Interviewer: The target is a secretion system C-terminal sorting domain-containing protein from Dyadobacter sp. 50-39, and the binder is a nanobody.

The target sequence: MAVVGIEEQETAAPATDLFVSPNPNSGQFEVSFYLNKGEAAVLSVLDMRGNAHFRQTLSGEGIHRQKISLSNIPSGTYLVQIKRESGSTSTRTIILK

The starting nanobody: QVQLVESGGGLVQAGDSLRLSCAASGLTLSDYLAGWFRQAPGREREFVASIFGYVGAFYGTDSVKGRFAISRDNAKNTMYLQMNSLKPEDTAVYYCAARKLDPYRDGPWYWGQGTQVTVSS

Predicted structure:
Amino acid sequence: MAVVGIEEQETAAPATDLFVSPNPNSGQFEVSFYLNKGEAAVLSVLDMRGNAHFRQTLSGEGIHRQKISLSNIPSGTYLVQIKRESGSTSTRTIILK
Amino acid sequence: QVQLVESGGGLVQAGDSLRLSCAASGLTLSDYLAGWFRQAPGREREFVASIFGYVGAFYGTDSVKGRFAISRDNAKNTMYLQMNSLKPEDTAVYYCAARKLDPYRDGPWYWGQGTQVTVSS
Repeated sequence: MAVVGIEEQETAAPATDLFVSPNPNSGQFEVSFYLNKGEAAVLSVLDMRGNAHFRQTLSGEGIHRQKISLSNIPSGTYLVQIKRESGSTSTRTIILK
Repeated sequence: QVQLVESGGGLVQAGDSLRLSCAASGLTLSDYLAGWFRQAPGREREFVASIFGYVGAFYGTDSVKGRFAISRDNAKNTMYLQMNSLKPEDTAVYYCAARKLDPYRDGPWYWGQGTQVTVSS
């Protein structure tokens, strides 16, 4: 299943700022990212209309590995987003089957 | 004041193409989730397409996928919906919409007034 928009997505220097596995998935997946000391962030899973199907505030320096379980949501394309208090946002596309 | 103004609707024949425009003021479209919805008489408003910054474009149904293309011109603060191979079932009032994403809650959509598209057989 192809991921919409992935080919031309601009990727700068950060190689591992947001990682999602597996993709595609059936609603069970892990999100990995790094937070700096004193940094908080909101992890969201959004549909194509911008509605969140998962939202969690996270804090604490280091690598975060968040297991996410979504049920009873339609198959399709979703966005996984980390919005940091610093203002930066990282986004990855996922396919739910 | 946020204002979204659609244009480009009209009466066309099945198989024709049409391009809708949505000019925005009071917000910068590239900072918003922007999209198109449509509503036929007696039916619920239906999601057609959206564009998420530079992440990509998304389409609501297989029937519009491959026929419609959403795009944005940031210099003109304008969003477009290119509609090809139009069918009578595409007949509806088309609304452009924009939504500011909020990390803590789902925010409201801002809506345009709509533009009528009528596709005759």

Where do they meet?

Designer: At a patch of target strands and the loop from Asp47 to Ala52. All structures and outcomes here are computed, with nothing measured in a lab. Numbering is sequential along each chain and follows no antibody scheme.

Interviewer: Does changing the binder's Leu33 to Val reduce its affinity?

Designer: Yes, predicted affinity falls. Leu33, in CDR1, rests against target Arg49, and the mutant cannot be placed confidently on the target. Valine is shorter, so it may give that arginine too little support in this background.

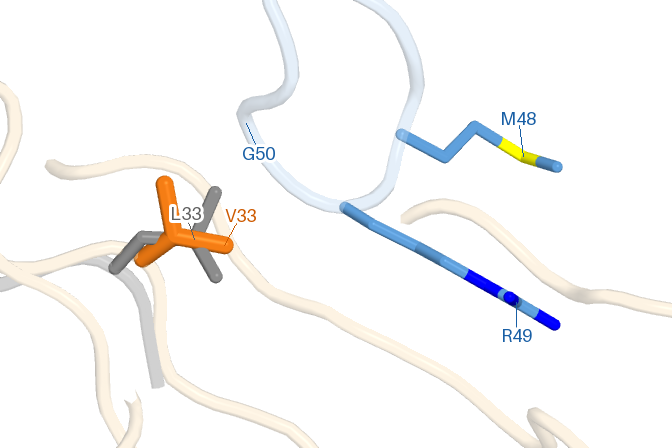
Binder Leu33 to Val, with the old side chain gray, the new one orange, and target Met48, Arg49 and Gly50 blue. Dashes in these pictures mark polar contacts in a single prediction; the discussion ignores those that don't recur across predictions.

Interviewer: Would a mutant with Ala57 to Arg, Phe58 to Gln and Arg99 to Leu lose grip?

Designer: Yes, its modelled grip is looser than the start's, with no reliable pose. In CDR2, Ala57 has no steady contact, while Phe58 lies against target Met48, Thr77 and Leu79. Arg99, in CDR3, hydrogen-bonds to the target's Arg49 backbone and to Asn51, which a leucine side chain cannot do. Any of the substitutions could be responsible.

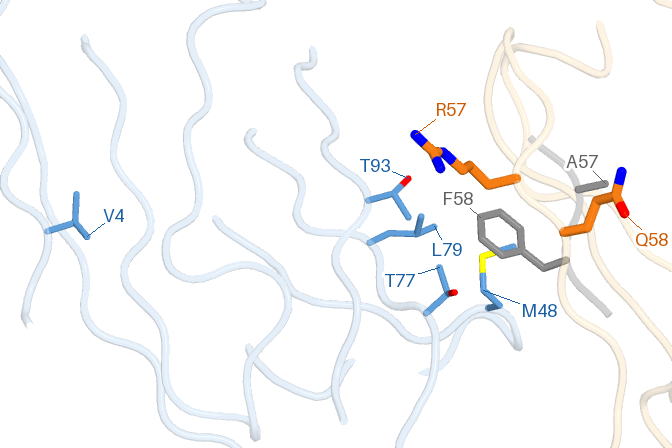
Binder Ala57 to Arg and Phe58 to Gln, with target Val4, Met48, Thr77, Leu79 and Thr93.

Interviewer: Do Arg99 to Pro and Pro103 to Asn give better affinity than the start?

Designer: No, predicted affinity is poorer, and the placement is uncertain. Proline cannot supply Arg99's hydrogen bonds. Pro103, also in CDR3, sits against target Val42 and Lys83, and its backbone bonds to target Arg55. Adding one proline while removing another may also reshape the loop.

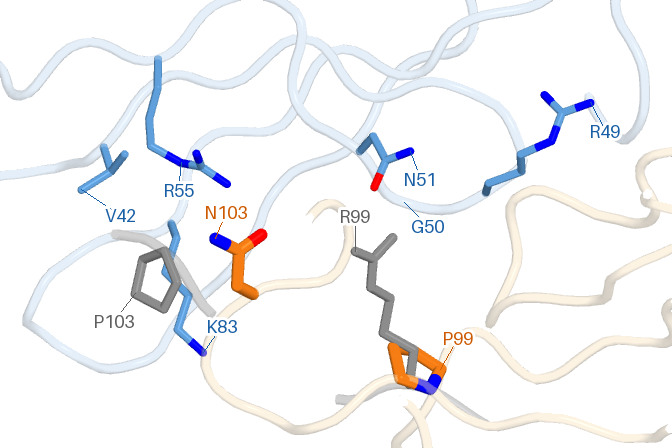
Binder Pro103 to Asn and Arg99 to Pro, laid onto the earlier pose, with target Val42, Arg49, Asn51, Arg55 and Lys83.

Interviewer: Is Ala57 to Leu alone likely to hurt the interaction?

Designer: Yes, it is predicted to hurt, and no dependable pose emerges. Alanine has no steady contact to lose, so perhaps the extra bulk fits poorly in these surroundings. The start remains the best design so far.

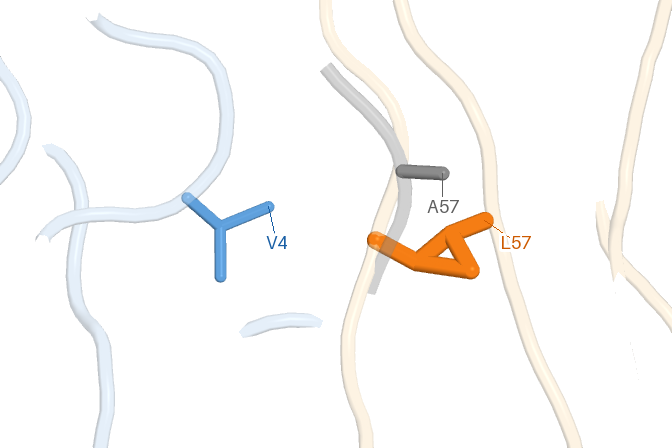
Binder Ala57 to Leu, laid onto the earlier pose, with target Val4.

Interviewer: Any binding penalty from Gly53 to Val?

Designer: None is predicted, and no bonus either, so it is not kept. Neither residue at this CDR2 position holds a target contact. Around target Met48, binder Leu33, Ala57 and Tyr59 replace Phe47 and Phe58, and Phe58 also leaves target Thr77. Those changes may cancel out.

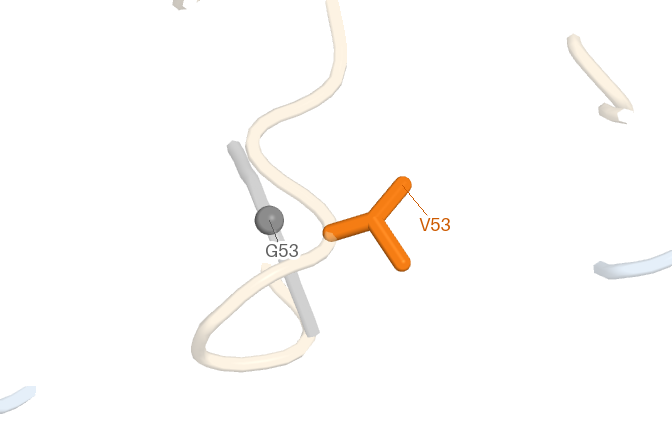
Binder Gly53 to Val, with the old binder laid onto the new pose and no target residue near enough to draw.

Interviewer: Does combining Leu33 to Val, Gly53 to Val and Ala57 to Leu reduce affinity?

Designer: No, it raises predicted affinity, making this the best design so far. The pose shifts and Leu57 settles against target Met48 and Leu79, a good hydrophobic match. Val33 only grazes the target loop, and Val53 has no steady contact. Binder Gly56 and Phe58 gain backbone hydrogen bonds to target Glu7 and Gly5, respectively, while binder Phe47 and Phe58 leave target Met48.

Singly, two of these substitutions are unfavorable and one is neutral, so their effects appear to depend on one another.

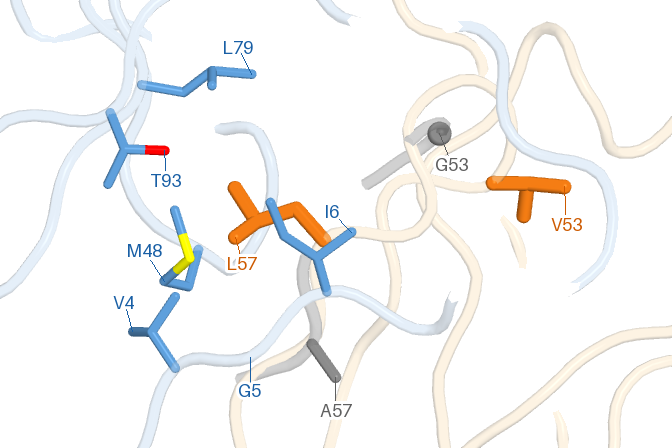
Binder Ala57 to Leu and Gly53 to Val, with the old binder laid onto the new pose, near target Gly5, Met48, Leu79 and Thr93.

Interviewer: Would that design lose grip with Phe58 to Thr?

Designer: No, its computed grip tightens, and the substitution is kept. Phe58 lies against target Gly5 and Ile6, whereas the smaller, polar threonine has no steady partner. Backbone bonds to target Val3, Gly5 and Glu7 disappear too. Lost contacts don't explain a gain, but they suggest that holding the target's N-terminal stretch is unnecessary.

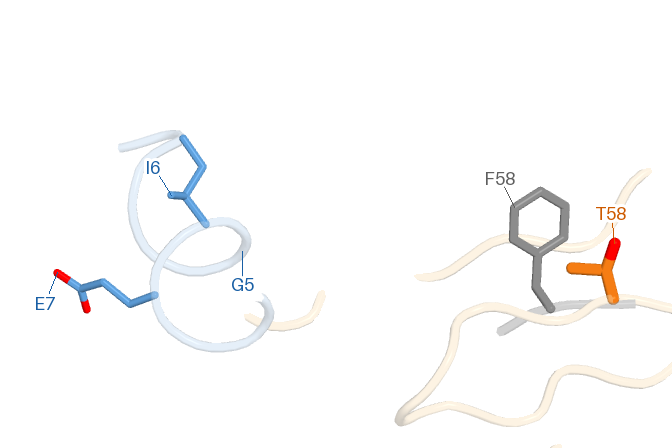
Binder Phe58 to Thr, with target Gly5, Ile6 and Glu7.

Interviewer: Do Tyr54 to Ala and Gly107 to Leu give better affinity than the best design so far?

Designer: Yes, predicted affinity is better, and both carry forward. Neither position 54 in CDR2 nor 107 in CDR3 steadily touches the target, before or after, and binder Val55 loses its contact with target Thr91. The contacts leave the gain unexplained, and neither substitution can be credited alone.

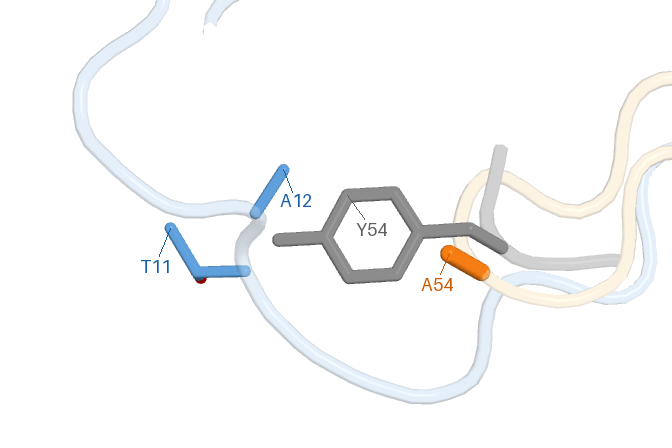
Binder Tyr54 to Ala, with target Thr11 and Ala12.

Interviewer: Are Leu57 to Ala, Leu101 to Ile and Pro103 to Ile likely to hurt?

Designer: Yes, they are expected to hurt, so they are dropped. Leu57 presses on target Met48 and Thr77, while alanine only brushes that area. In CDR3, Ile103 retains proline's contacts, and position 101 goes from glancing contacts to a backbone bond with target Lys83. The pose shifts, and binder Tyr104 leaves target Val42. Thinner hydrophobic packing at these spots is a plausible cause, although binder Phe52 and Val55 gain contacts.

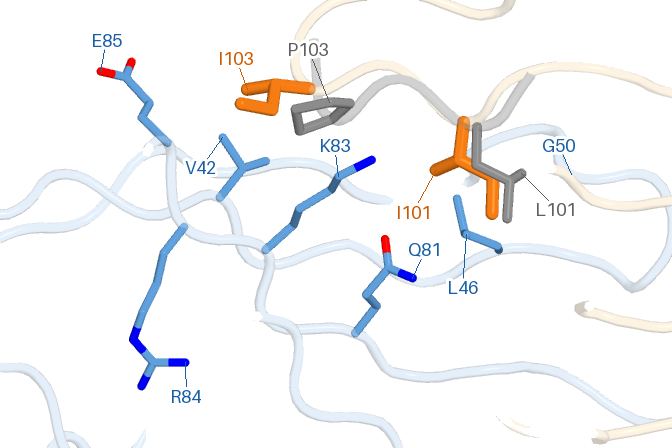
Binder Pro103 to Ile and Leu101 to Ile, with target residues including Val42, Leu46, Gln81 and Lys83.

Interviewer: Any penalty from Trp109 to Glu?

Designer: Yes, there is a predicted penalty, so the tryptophan stays. This CDR3 residue lies against target Arg49. Glutamate forms a salt bridge with that arginine, and binder Phe37 gains a contact with it. A broad aromatic face apparently serves better here than an opposite charge, perhaps because charged groups must shed water to pair.

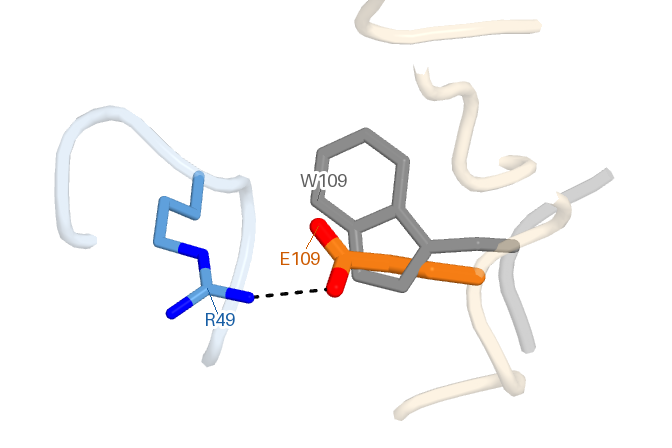
Binder Trp109 to Glu, with target Arg49.

Interviewer: Do Leu101 to Ile and Arg105 to Glu reduce affinity?

Designer: No, predicted affinity stays about the same, and neither is adopted. The pose shifts, but position 101 still just skims target Leu46 and Gln81. Position 105, in CDR3, bonds to target Arg55 through its own backbone, which may be why reversing the charge is tolerated.

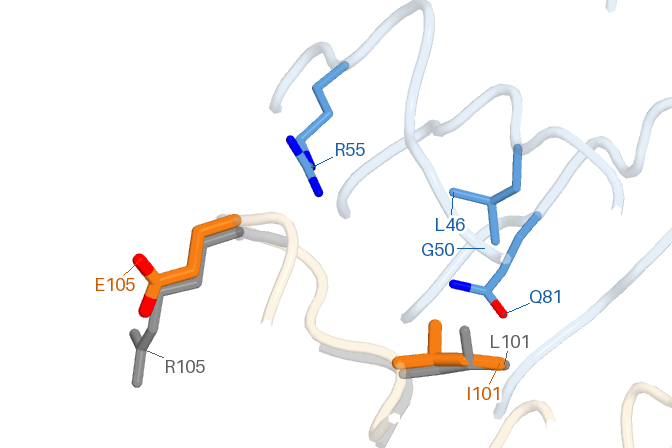
Binder Leu101 to Ile and Arg105 to Glu, with target Leu46, Gly50, Arg55 and Gln81.

Interviewer: Would an Arg105 to His mutant lose grip?

Designer: No, its modelled grip is about the same, so Arg105 stays. Histidine makes the same backbone bond to target Arg55, again suggesting that the side chain matters little.

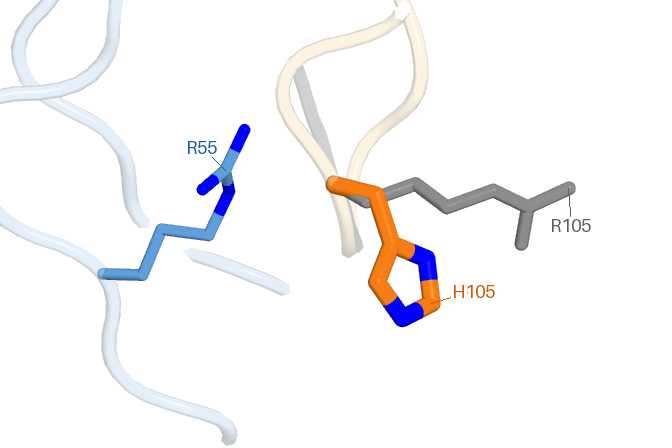
Binder Arg105 to His, with target Arg55.

Interviewer: Does Ala34 to Met give better affinity than the best design so far?

Designer: Yes, computed affinity improves, and it is carried forward. Neither residue at this CDR1 position has a steady target contact, though the pose shifts. The larger methionine might alter packing within the nanobody and so reposition its loops, but the contacts don't establish that.

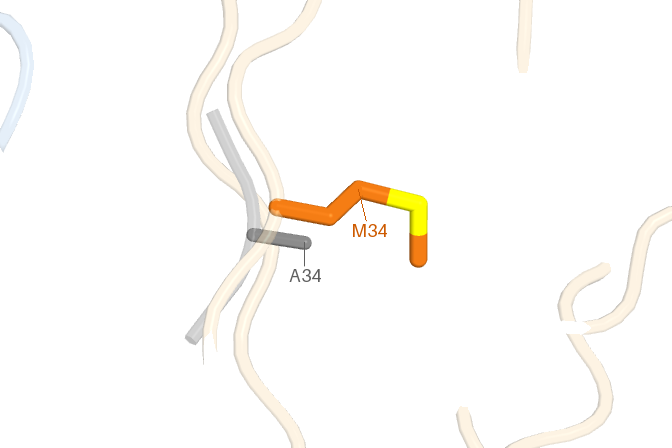
Binder Ala34 to Met, with no target residue near enough to draw.

Interviewer: Are Leu57 to Tyr, Leu101 to Glu and Arg105 to Glu likely to hurt?

Designer: No, the predicted interaction is about equal, and the design stays as it is. In a shifted pose, Tyr57 keeps leucine's contact with target Met48 and reaches target Leu79 and Thr93. Glu101 remains at the fringe, and Glu105 preserves the backbone bond. Position 57 seems to accept an aromatic ring, at least in this combination.

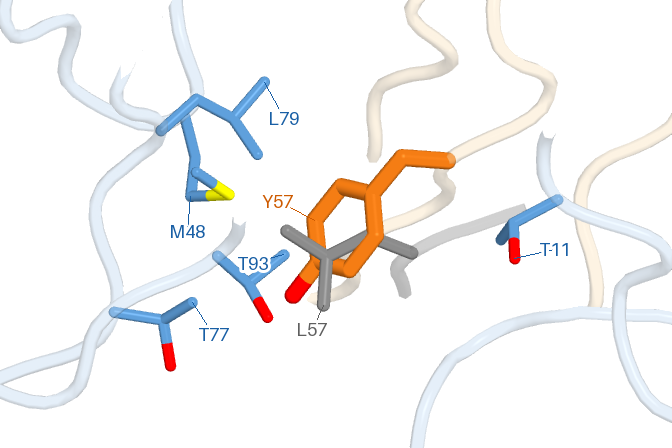
Binder Leu57 to Tyr, with target Thr11, Met48, Thr77, Leu79 and Thr93.

Interviewer: Any penalty from Val33 to Ser, Asp102 to Ile and Tyr104 to Lys?

Designer: Yes, a large predicted penalty, with no trustworthy pose, so all are discarded. Beforehand, Val33 grazes the target loop, while in CDR3 Asp102 brushes target Arg55 and Tyr104 covers target Val42. Removing a negative charge and adding a positive one near that arginine could be costly, as could losing the ring, but the effects cannot be separated.

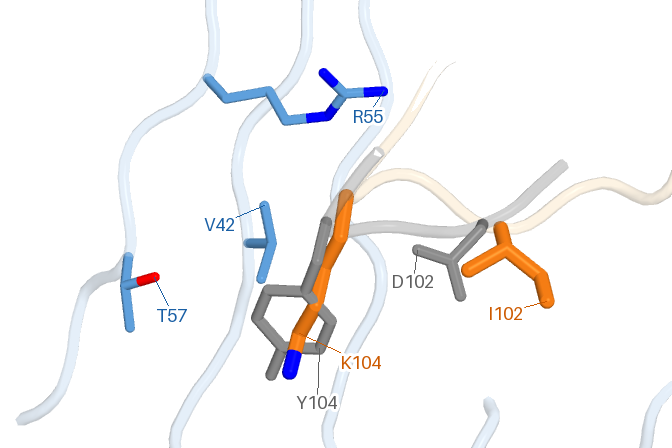
Binder Tyr104 to Lys and Asp102 to Ile, laid onto the earlier pose, with target Val42, Arg55 and Thr57.

Interviewer: Does Tyr104 to Phe reduce affinity?

Designer: No, it leaves predicted affinity about as it is, and tyrosine is retained. Either ring rests on target Val42, so the hydroxyl appears dispensable.

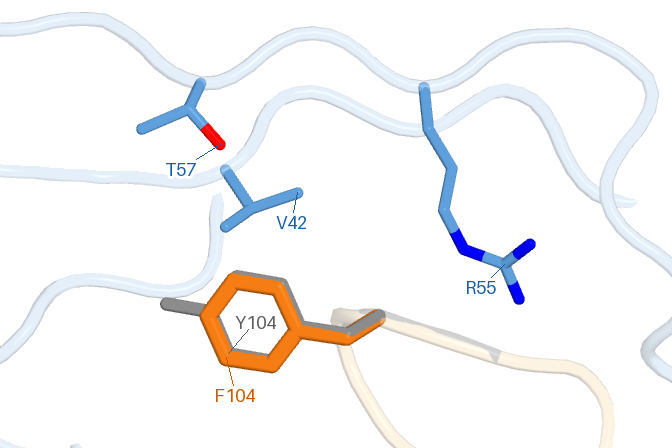
Binder Tyr104 to Phe, with target Val42, Arg55 and Thr57.

Interviewer: Would a mutant with Leu57 to Glu and Arg99 to Gln lose grip?

Designer: Yes, its modelled grip loosens greatly, and it has no convincing placement. Glutamate puts a charge where leucine meets the target's hydrophobic Met48. Glutamine is shorter than arginine and may not reach the target's Arg49 backbone and Asn51. Either could account for the loss, and neither is kept.

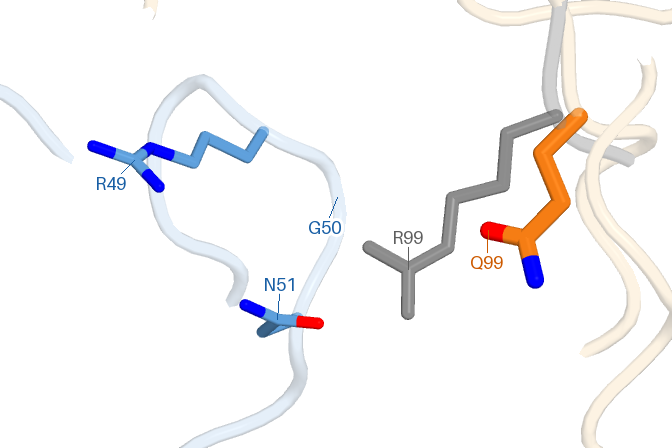
Binder Arg99 to Gln, laid onto the earlier pose, with target Arg49, Gly50 and Asn51.

Interviewer: Which design is best overall?

Designer: The one carrying Leu33 to Val, Ala34 to Met, Gly53 to Val, Tyr54 to Ala, Ala57 to Leu, Phe58 to Thr and Gly107 to Leu. It is predicted to bind far better than the start, with moderate confidence in its interface.

Its sequence: QVQLVESGGGLVQAGDSLRLSCAASGLTLSDYVMGWFRQAPGREREFVASIFVAVGLTYGTDSVKGRFAISRDNAKNTMYLQMNSLKPEDTAVYYCAARKLDPYRDLPWYWGQGTQVTVSS

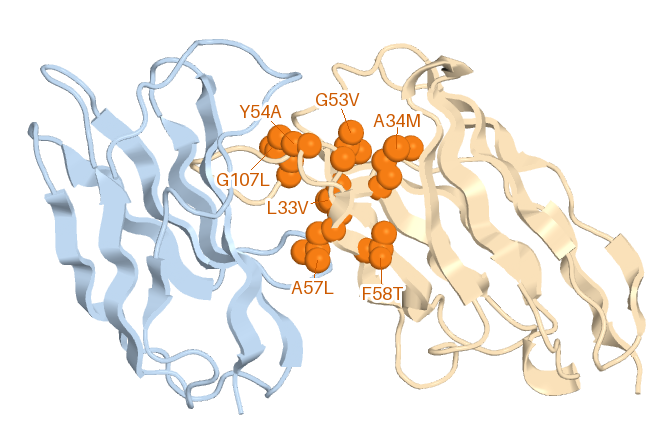
The whole final complex, with the target pale blue, the binder pale orange, and side chains that differ from the start as orange spheres.

Interviewer: What does this target want from a binder?

Designer: The predictions favor hydrophobic cover for target Met48, supplied by binder Phe52, Tyr59 and a leucine, or possibly tyrosine, at 57. Beside target Arg49 they favor aromatics, here binder Phe47 and Trp109. Binder Ser50 and Arg99 hydrogen-bond to that loop's backbone, Asp106 pairs with target Arg55, and binder Pro103 and a ring at 104 cover target Val42. Several of these roles rest on the modelled structure alone. Binder positions 101 and 105 look tolerant.

The predictions argue against trading Trp109 for a salt bridge. They also disfavor replacing Arg99 or putting a charge at 57 or 104, though that evidence comes only from combined substitutions. Positions without steady contacts deserve attention, as Met34 shows, and a substitution that is unfavorable alone can belong to a favorable combination.